# Reading a nanobody interface with ZBED5

The target, zinc finger BED domain-containing protein 5 (possibly a single domain of it): MHQDIPENLKTLPLSDSTVKRRIDEMAVNIEKNLISILQNSSFSMQLDESTLADNNALLMACVHYFDENNTLQEEMLFAIKLITDTRGLSIFNIVKSYFTKNNIPLNNIVACLLMKHHQW

The starting nanobody: QVQLQESGGGLVQAGGSLRLSCAASGSTDNIFDSGWYRQAPGKEREFVAAIIDDGSTNYADSVKGRFTISRDNAKNTVYLQMNSLKPEDTAVYYCAVSAIGILGRAYWGQGTQVTVSS

In silico complex, binder last:
């Protein structure tokens, strides 16, 4: 977003929106690489659900897996800020939708933990 | 990045109908659910209706049986058919979508005014 750029600075090539776009592109590449790993290996999953200030739920998914050097890795896989009333929406359906879209077999999940947020 | 453009609001008499549209553009592949919220003057924003990735729908109790949400995937457009409108439905209606992924975010439209006169 390039709003209110001063006239004498309009020729500058870098902006907050340009930097954010490049960071976003790096994150998407990280996600693609992680999806490829999860398509081909077993992993465990941790799901964290929290309520944001606007009463909308935030669901975050992290995964744990062993890389080719047998080193345990922990990575954030996805997030979603829900805009619907969660009474009729299953966390399982959200995970299944993401895994189906990205061709990650559900059978590769060897353990899954759901954590509540803000209970402490 | 998702941009949302709402249309179809206006002035209508009680008992009438309106159809709201929300066209999504940009990076629409990761949209998981889409829906409508509304905000009347002096009130908090409230949920109206949603449609999720698998096509299932959810409605606020106050609009069940009168409002129908639908989606045209080819046009990346979500619709809200509002029938049997009441003065209490008067509000600014906002389209919203949730994207799922490492950059999971919610996106909101600018709002479109619906005014129901008695």
């Amino acid at each position: 977003m390039h709003q209110d750029i001063p006239e004498n600075l309009k020729t500058l090539p870098l902006s907050d929106s340009t930097v954010k776009r490049r960071i976003d592109e790096m994150a998407v590449n990280i996600e693609k690489n992680l999806i490829s790993i999860l398509q081909n290996s077993s992993f465990s999953m941790q799901l964290d659900e929290s309520t944001l200030a606007d009463n909308n739920a935030l669901l975050m998914a992290c995964v744990h897996y062993f890389d080719e050097n047998n080193t345990l890795q922990e990575e954030m896989l996805f997030a979603i800020k829900l805009i619907t009333d969660t009474r009729g929406l299953s966390i399982f359906n959200i995970v299944k939708s993401y895994f189906t879209k990205n061709n990650i077999p559900l059978n590769n999940i060897v353990a899954c933990l759901l954590m509540k947020h803000h209970q402490w | 990045q998702v941009q949302l453009q709402e249309s179809g609001g206006g002035l209508v008499q009680a008992g009438g109908s309106l159809r709201l549209s929300c066209a999504a553009s940009g990076s629409t592949d990761n949209i998981f659910d889409s829906g409508w919220y509304r905000q009347a003057p002096g009130k908090e924003r409230e949920f109206v209706a949603a449609i999720i990735d698998d096509g299932s729908t959810n409605y606020a109790d106050s609009v069940k049986g009168r409002f129908t949400i639908s989606r045209d995937n080819a046009k990346n457009t979500v619709y809200l058919q509002m029938n049997s409108l009441k003065p209490e439905d008067t509000a600014v209606y906002y389209c919203a979508v949730s994207a799922i992924g490492i950059l999971g975010r919610a996106y909101w439209g600018q709002g479109t005014q619906v005014t129901v006169s008695s």

The site includes a strand around target F78 to K81, the loop after it carrying I83 and T84, and helical stretches from D24 to E31 and from I94 to K101. The nanobody meets it with all three CDR loops and part of its framework. Numbering is sequential along each chain and follows no antibody scheme. All structures and binding effects here are computed, not measured, and may be mistaken.

## CDR2 and the tip of CDR3

Round 1 combines D53H and N58R in CDR2 with G104V in CDR3. Binder D53 hydrogen-bonds to target S97, while N58 and G104 only graze target D85 and A79, respectively. Do these substitutions sacrifice binding strength?

Result: Yes, a great deal of predicted strength is sacrificed. The variant cannot be placed reliably on the target, so no single substitution can be blamed. The starting design remains the current lead.

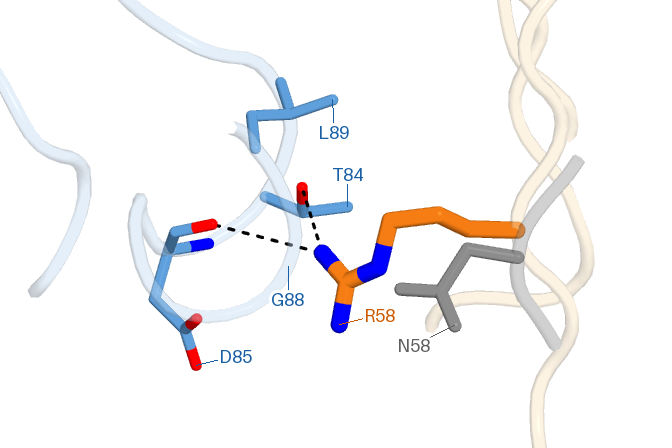
N58R near target T84, D85, G88 and L89, with the old side chain gray, the new one orange and target residues blue. These views use one predicted model apiece and draw its polar contacts as dashes; the discussion ignores those that don't recur across predictions.

Round 2 tries S56T, A99L and I102L. Binder S56 has no lasting contact, A99 brushes target A79 and I80, and I102 rests on target A27 and E31, with a backbone hydrogen bond to E31. Is this variant a weaker or stronger partner?

Result: Weaker, the prediction suggests. L102 reaches target I30 and M76 but loses E31, while T56 and L99 add nothing. Binder F32 and S98 also lose some packing, so the cost may be spread across the interface.

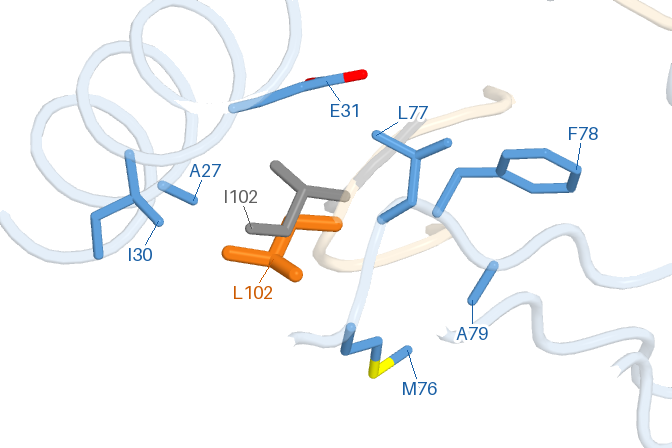
I102L among target A27, I30, E31 and M76.

Round 3 brings N30K and D53K together with I102M. Binder N30, in CDR1, skims target K101; D53 bonds to target S97, and I102 lies against target A27 and E31. How would you characterise the impact on the bound state?

Result: The modelled bound state is destabilised. K30 forms a salt bridge with target E31, and M102 adds target I30 and M76. However, K53 loses the bond to target S97, and binder F32 slips off that residue too, which may outweigh the gains.

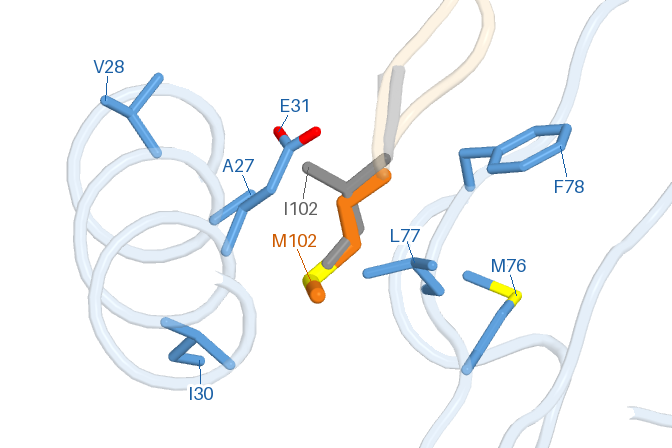
I102M beside target A27, I30, E31 and M76.

Round 4 offers A99T, I102L and A106T, all in CDR3. Binder A99 is marginal, I102 contacts target A27 and E31, and A106 leans on target K81. If you were deciding whether to order it, would you expect better or worse binding than the current lead?

Result: Neither; predicted binding is about the same, and the lead stays. This time L102 keeps target E31 while adding I30 and M76, and binder D33 and N58 gain hydrogen bonds. Reduced packing at binder positions 32, 98, 103 and 106 appears to offset this.

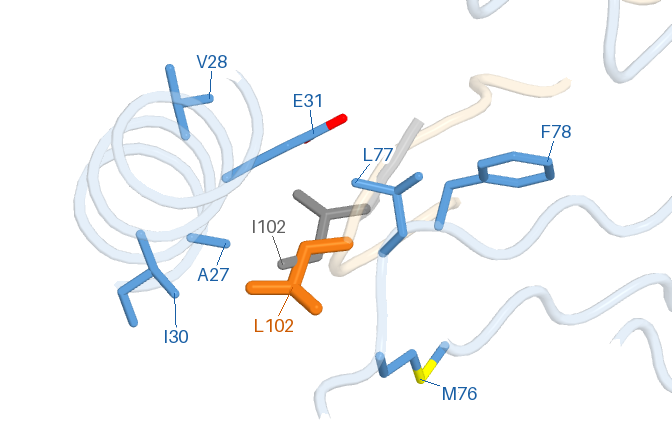
I102L with target A27, V28, I30, E31 and M76.

Round 5 makes only D29E in CDR1, where the binder's backbone hydrogen-bonds to target K101. Does this sacrifice binding strength?

Result: No, predicted strength is roughly preserved, and the substitution is not adopted. E29 keeps the bond, as expected of a contact that does not use the side chain.

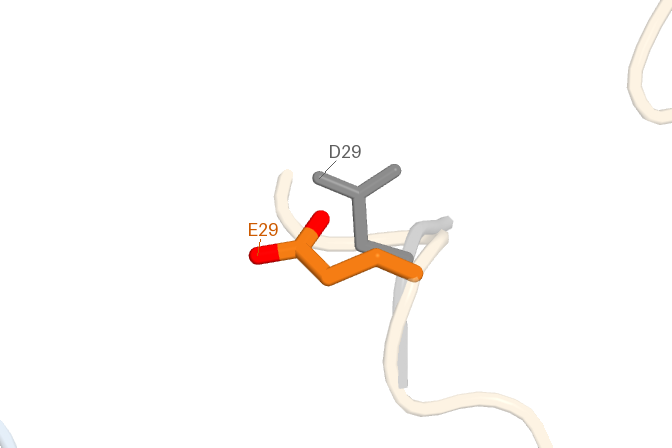
D29E, with no target residue close enough to be drawn.

## The flanks of CDR3

Round 6 combines S98K, L103V and R105T. Binder S98 nestles against target I80 and hydrogen-bonds to the backbone of K81 and I83. Binder L103 covers target D24 and A27, and R105 just reaches D24. Is the variant a weaker or stronger partner?

Result: Far weaker, by prediction, with no dependable bound arrangement. A long lysine may not fit where serine meets the target backbone, though the other substitutions could contribute.

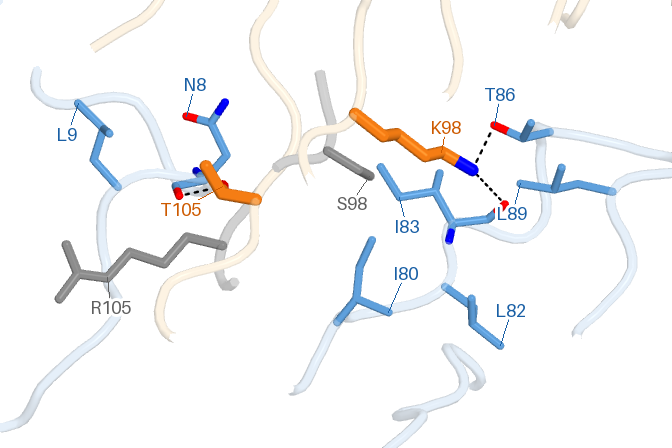
S98K and R105T, with target I80, L82 and I83 among the residues drawn.

Round 7 isolates R105H, replacing the arginine that lightly touches target D24. What is the impact on the bound state?

Result: The computed bound state is greatly destabilised. H105 still grazes target D24, but binder L103 loses that residue, I102 loses its bond to target E31, and F32 leaves target L89. Arginine's reach and positive charge may steady the loop near the aspartate, although its faint contact hardly explains so large an effect.

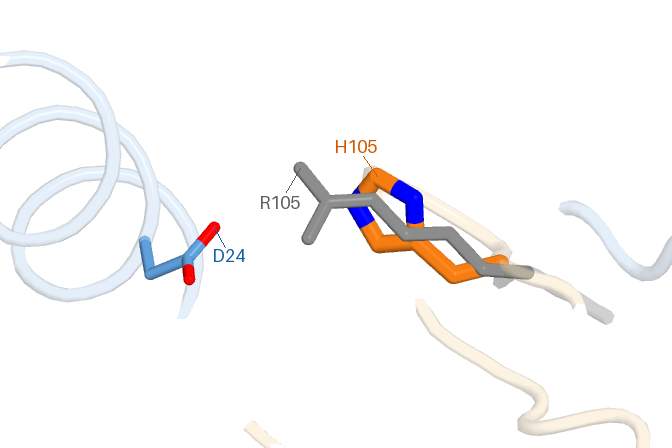
R105H next to target D24.

Round 8 is S98F alone, at the serine that touches target I80 and bonds to the backbone of K81 and I83. Would you order this one expecting better or worse binding?

Result: Worse; predicted binding drops. F98 contacts target I83 but gives up the serine's interactions, and framework Y37 and F47 lose contacts with the target loop. A small polar side chain seems to suit this spot better than a bulky ring.

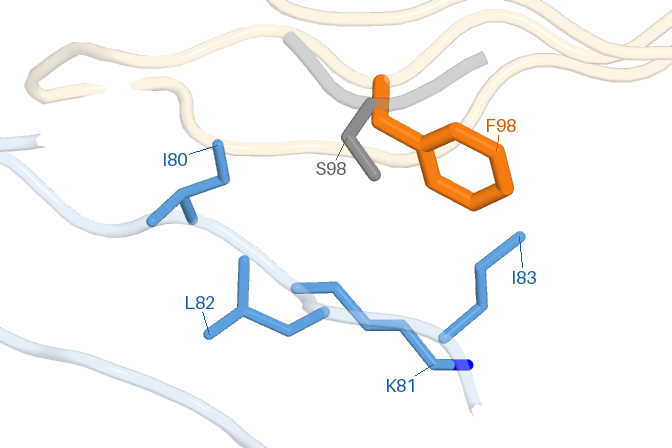
S98F beside target I80, K81, L82 and I83.

## CDR1 and the side of CDR3

Round 9 pairs D33F with L103Q. Binder D33, in CDR1, sits against target I83 and T84, and L103 against target D24 and A27. Is binding strength sacrificed?

Result: Yes, heavily, in the prediction, which finds no trustworthy complex. A ring might crowd the target loop, or glutamine might suit target A27 poorly; the effects cannot be separated.

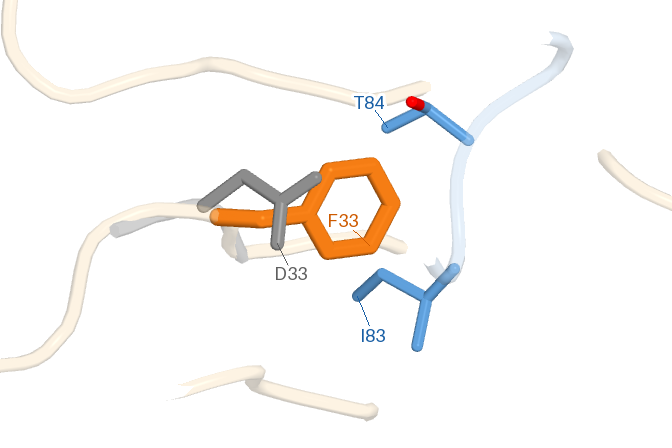
D33F near target I83 and T84, superimposed on the earlier design's pose.

Round 10 makes F32M alone. Binder F32, in CDR1, lies among target I80, L89, I94 and S97. Is the variant a weaker or stronger partner?

Result: Stronger, the model indicates, and it becomes the current lead. M32 exchanges target L89 for Y98 and keeps the rest. Binder D33 and Y37 gain hydrogen bonds to target I83 and N56, respectively, and F47 reaches I83. Flexible methionine probably fits this largely hydrophobic patch more easily than a rigid ring, letting its neighbours settle.

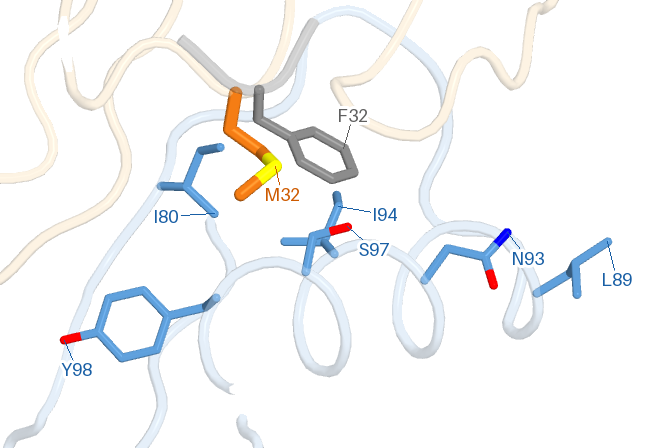
F32M among target I80, L89, I94, S97 and Y98.

Round 11 tries S34F and R105E. Binder S34 grazes target I83. In the current lead, R105 forms a salt bridge with target D24 and lies against the similarly charged K20. How does the bound state respond?

Result: It is predicted to be strongly destabilised. E105 pairs with target K81 instead, F34 adds nothing, and binder D33, A50 and N58 lose contacts with the target loop. Reversing the charge near target D24 is a plausible cause, though F34 may share the blame.

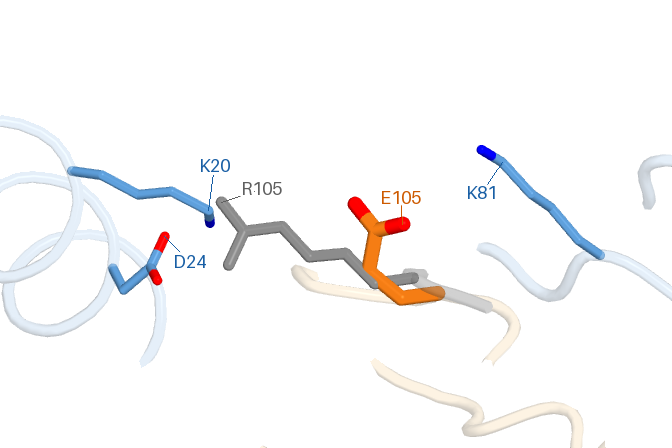
R105E with target K20, D24 and K81.

Round 12 combines G35S, S56N and R105I. Binder G35 brushes target I83, S56 now hydrogen-bonds to target N93, and R105 pairs with target D24. Would an order for this variant be likely to bring better or worse binding?

Result: Much worse; predicted binding falls and the placement is uncertain. Isoleucine cannot make the salt bridge, which fits the earlier arginine replacements, but it is not tested alone.

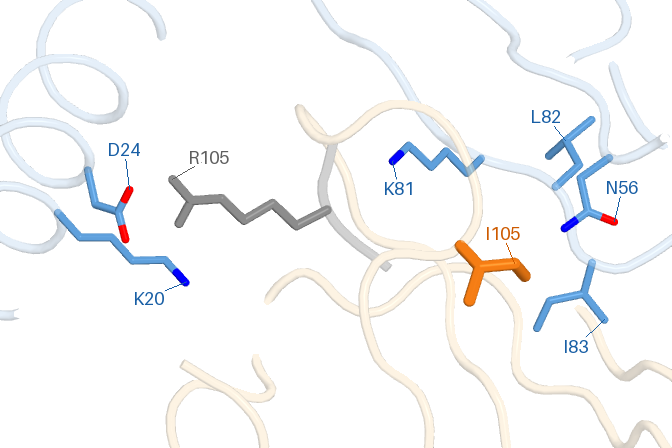
R105I near target K20, D24 and K81, overlaid on the earlier design's pose.

Round 13 makes V97I, I100L and R105P in CDR3. Binder V97 skims target I83, I100 fits against target F78, I80 and Y98, and R105 bridges to target D24. Do they sacrifice binding strength?

Result: Yes, the predicted loss is large, and no convincing complex emerges. Proline removes the charge and constrains the backbone, which may be enough, so little can be concluded about I100L or V97I.

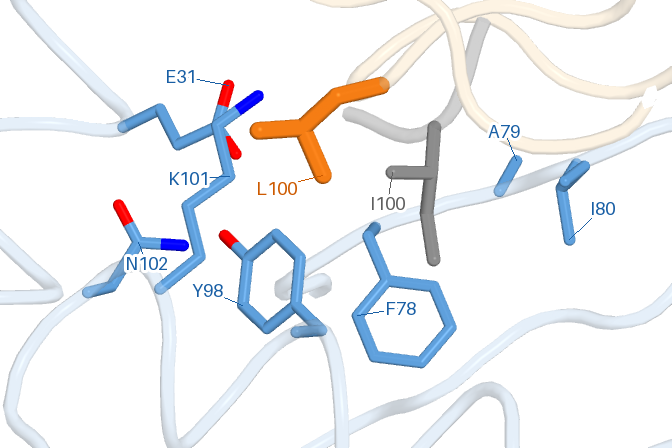
I100L near target F78, I80 and Y98, laid onto the earlier design's pose.

## The target strand and the loop beyond it

Round 14 tests G35T, N58Y and G104L. Binder G35 grazes target I83, N58 now touches and hydrogen-bonds to target T84, and G104 passes lightly by target A79 and K81. Is this a weaker or stronger partner?

Result: Much weaker, according to the model, which cannot settle on a binding position. Crowding around target I83 and T84 is one possible reason, but every substitution adds bulk and none is isolated.

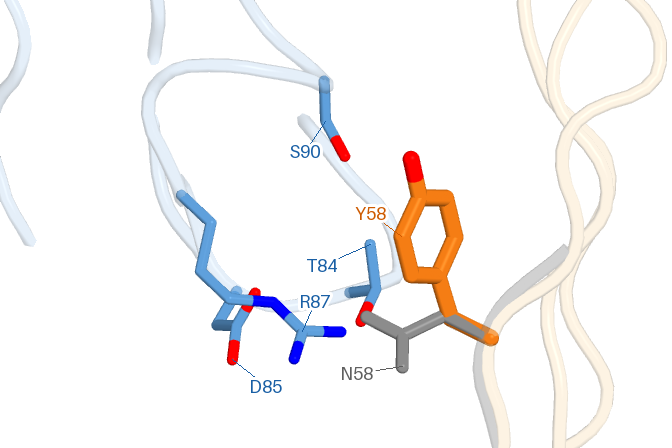
N58Y near target T84, D85 and R87, shown on the earlier design's pose.

Round 15 pairs A99E with G104F. Binder A99 has only faint contact with target A79 and I80, as does G104 with target A79 and K81. How would you characterise the effect on the bound state?

Result: The modelled bound state is stabilised, and both substitutions join the current lead. F104 lies across target L58, A79 and K81, while E99 stays marginal and binder N58 loses its bond to target T84. The ring's new packing is the likelier benefit, though unproven. Valine and leucine at position 104 appeared in poorly scoring combinations, so bulk alone may not suffice.

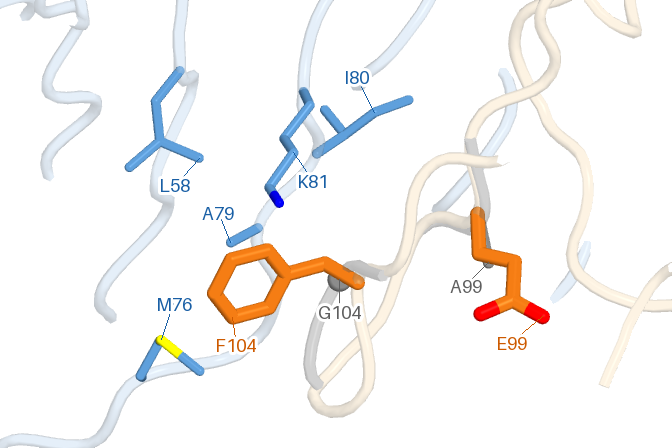
G104F and A99E beside target L58, A79, I80 and K81.

Round 16 makes E99V, L103R and F104W. Binder E99 brushes target A79 and I80, L103 rests on target D24 and A27, and F104 covers target L58, A79 and K81. Should a buyer expect better or worse binding?

Result: Worse; computed binding declines. W104 keeps the same partners and V99 remains marginal. R103 forms a salt bridge with target D24, but binder R105 loses its own, and I102 loses its bond to target E31. The arginines may be competing for one aspartate.

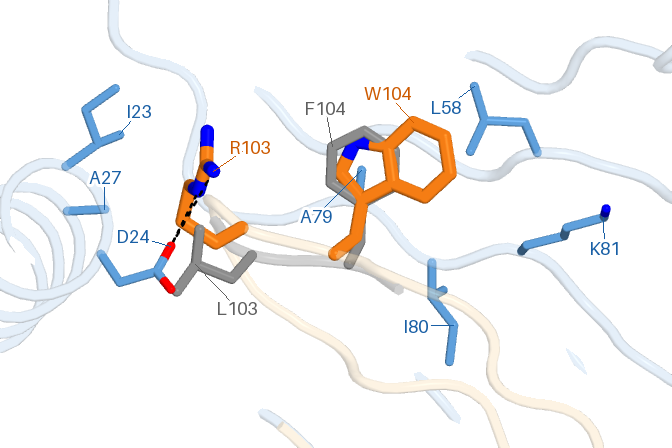
F104W and L103R with target D24, A27, L58, A79 and K81.

Round 17 tries S34T and L103F. Binder S34 lies at the edge of target I83, and L103 meets target D24 and A27. Does the pair sacrifice binding strength?

Result: Yes, predicted strength falls sharply. Both new residues keep the old partners, yet binder I102 loses target M76 and its bond to E31, and A50 loses target I83. The larger side chains may nudge their neighbours out of place.

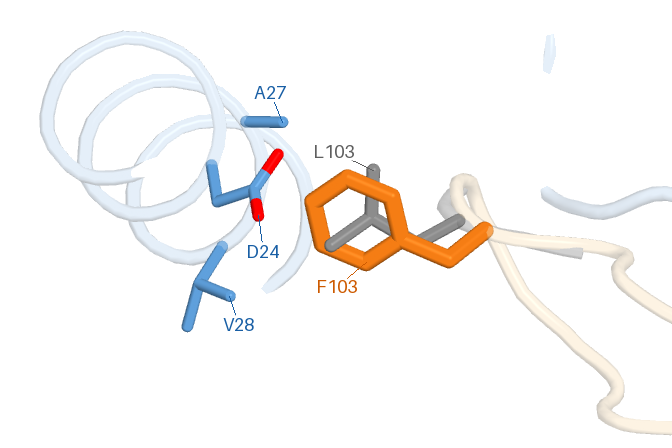
L103F against target D24, A27 and V28.

Round 18 combines D33E, I102K and A106Q. Binder D33 touches target I83 and bonds to its backbone. Binder I102 now contacts target A27, I30, E31 and M76, keeping its backbone bond to E31, and A106 leans on target K81. Is the variant a weaker or stronger partner?

Result: Stronger, it appears from the prediction, and it becomes the current lead. E33 adds a hydrogen bond to the backbone of target T84. K102 gives up target I30 but bonds to the M76 backbone, and Q106 bonds to target N56 and the K81 backbone. Long side chains with polar tips seem to reach new partners while retaining most packing, though the credit cannot be divided.

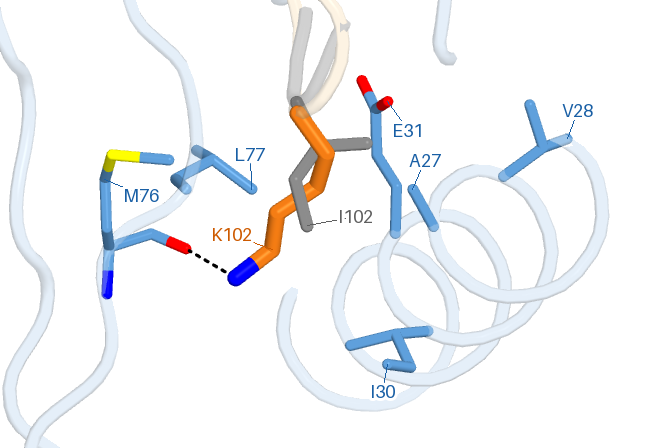
I102K among target A27, I30, E31 and M76.

Round 19 makes G35D, D54E and A96D. Binder G35 grazes target I83, D54 in CDR2 skims target N93 and S97, and A96 at the base of CDR3 sits against I83. What is the impact on the bound state?

Result: The predicted bound state is severely destabilised. D35 presses on target I83, D96 and E54 make only faint contact, and binder E33 loses its hold on target I83 and T84. Placing carboxylates beside a hydrophobic isoleucine is probably costly.

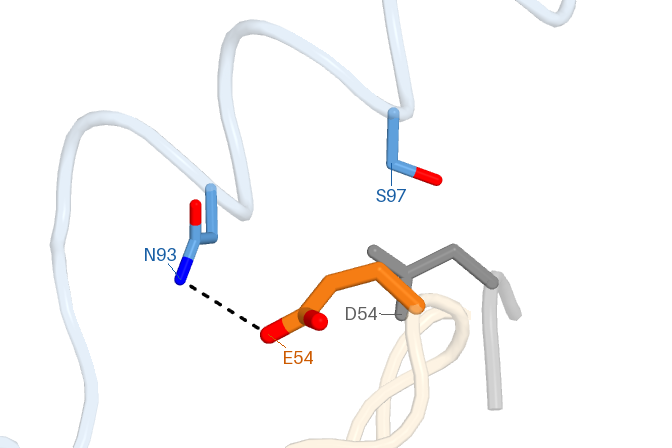
D54E near target N93 and S97.

## The whole interface

The best design comes from round 18 and carries F32M, D33E, A99E, I102K, G104F and A106Q. It is predicted to bind far better than the starting nanobody, with a confidently modelled interface.

Its sequence: QVQLQESGGGLVQAGGSLRLSCAASGSTDNIMESGWYRQAPGKEREFVAAIIDDGSTNYADSVKGRFTISRDNAKNTVYLQMNSLKPEDTAVYYCAVSEIGKLFRQYWGQGTQVTVSS

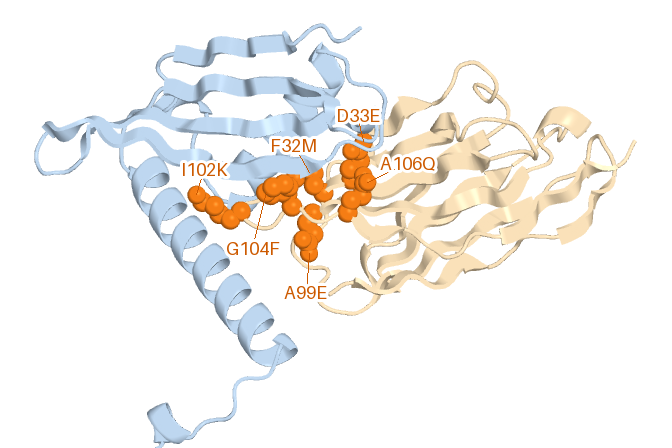
The whole final complex, with the target pale blue, the binder pale orange and side chains that differ from the start as orange spheres.

The predictions favor hydrophobic side chains over the target's strand and adjoining helices: flexible M32 against target I80, I94 and Y98, I100 against F78, I80 and Y98, and F104 across L58, A79 and K81. Around these, they favor hydrogen bonds to the target backbone, made by binder E33, Y37, S98, G101, K102 and Q106. Near target D24, they favor arginine at binder position 105 with leucine at 103. Only F32M is shown to help on its own; the other gains come in groups.

The same predictions argue against replacing binder R105, putting bulk at position 98, or enlarging the small residues 34, 35 and 96 that face target I83, although that last warning rests on combined substitutions. A new salt bridge or extra packing is not enough if it comes at the expense of the contacts already holding the loops in place.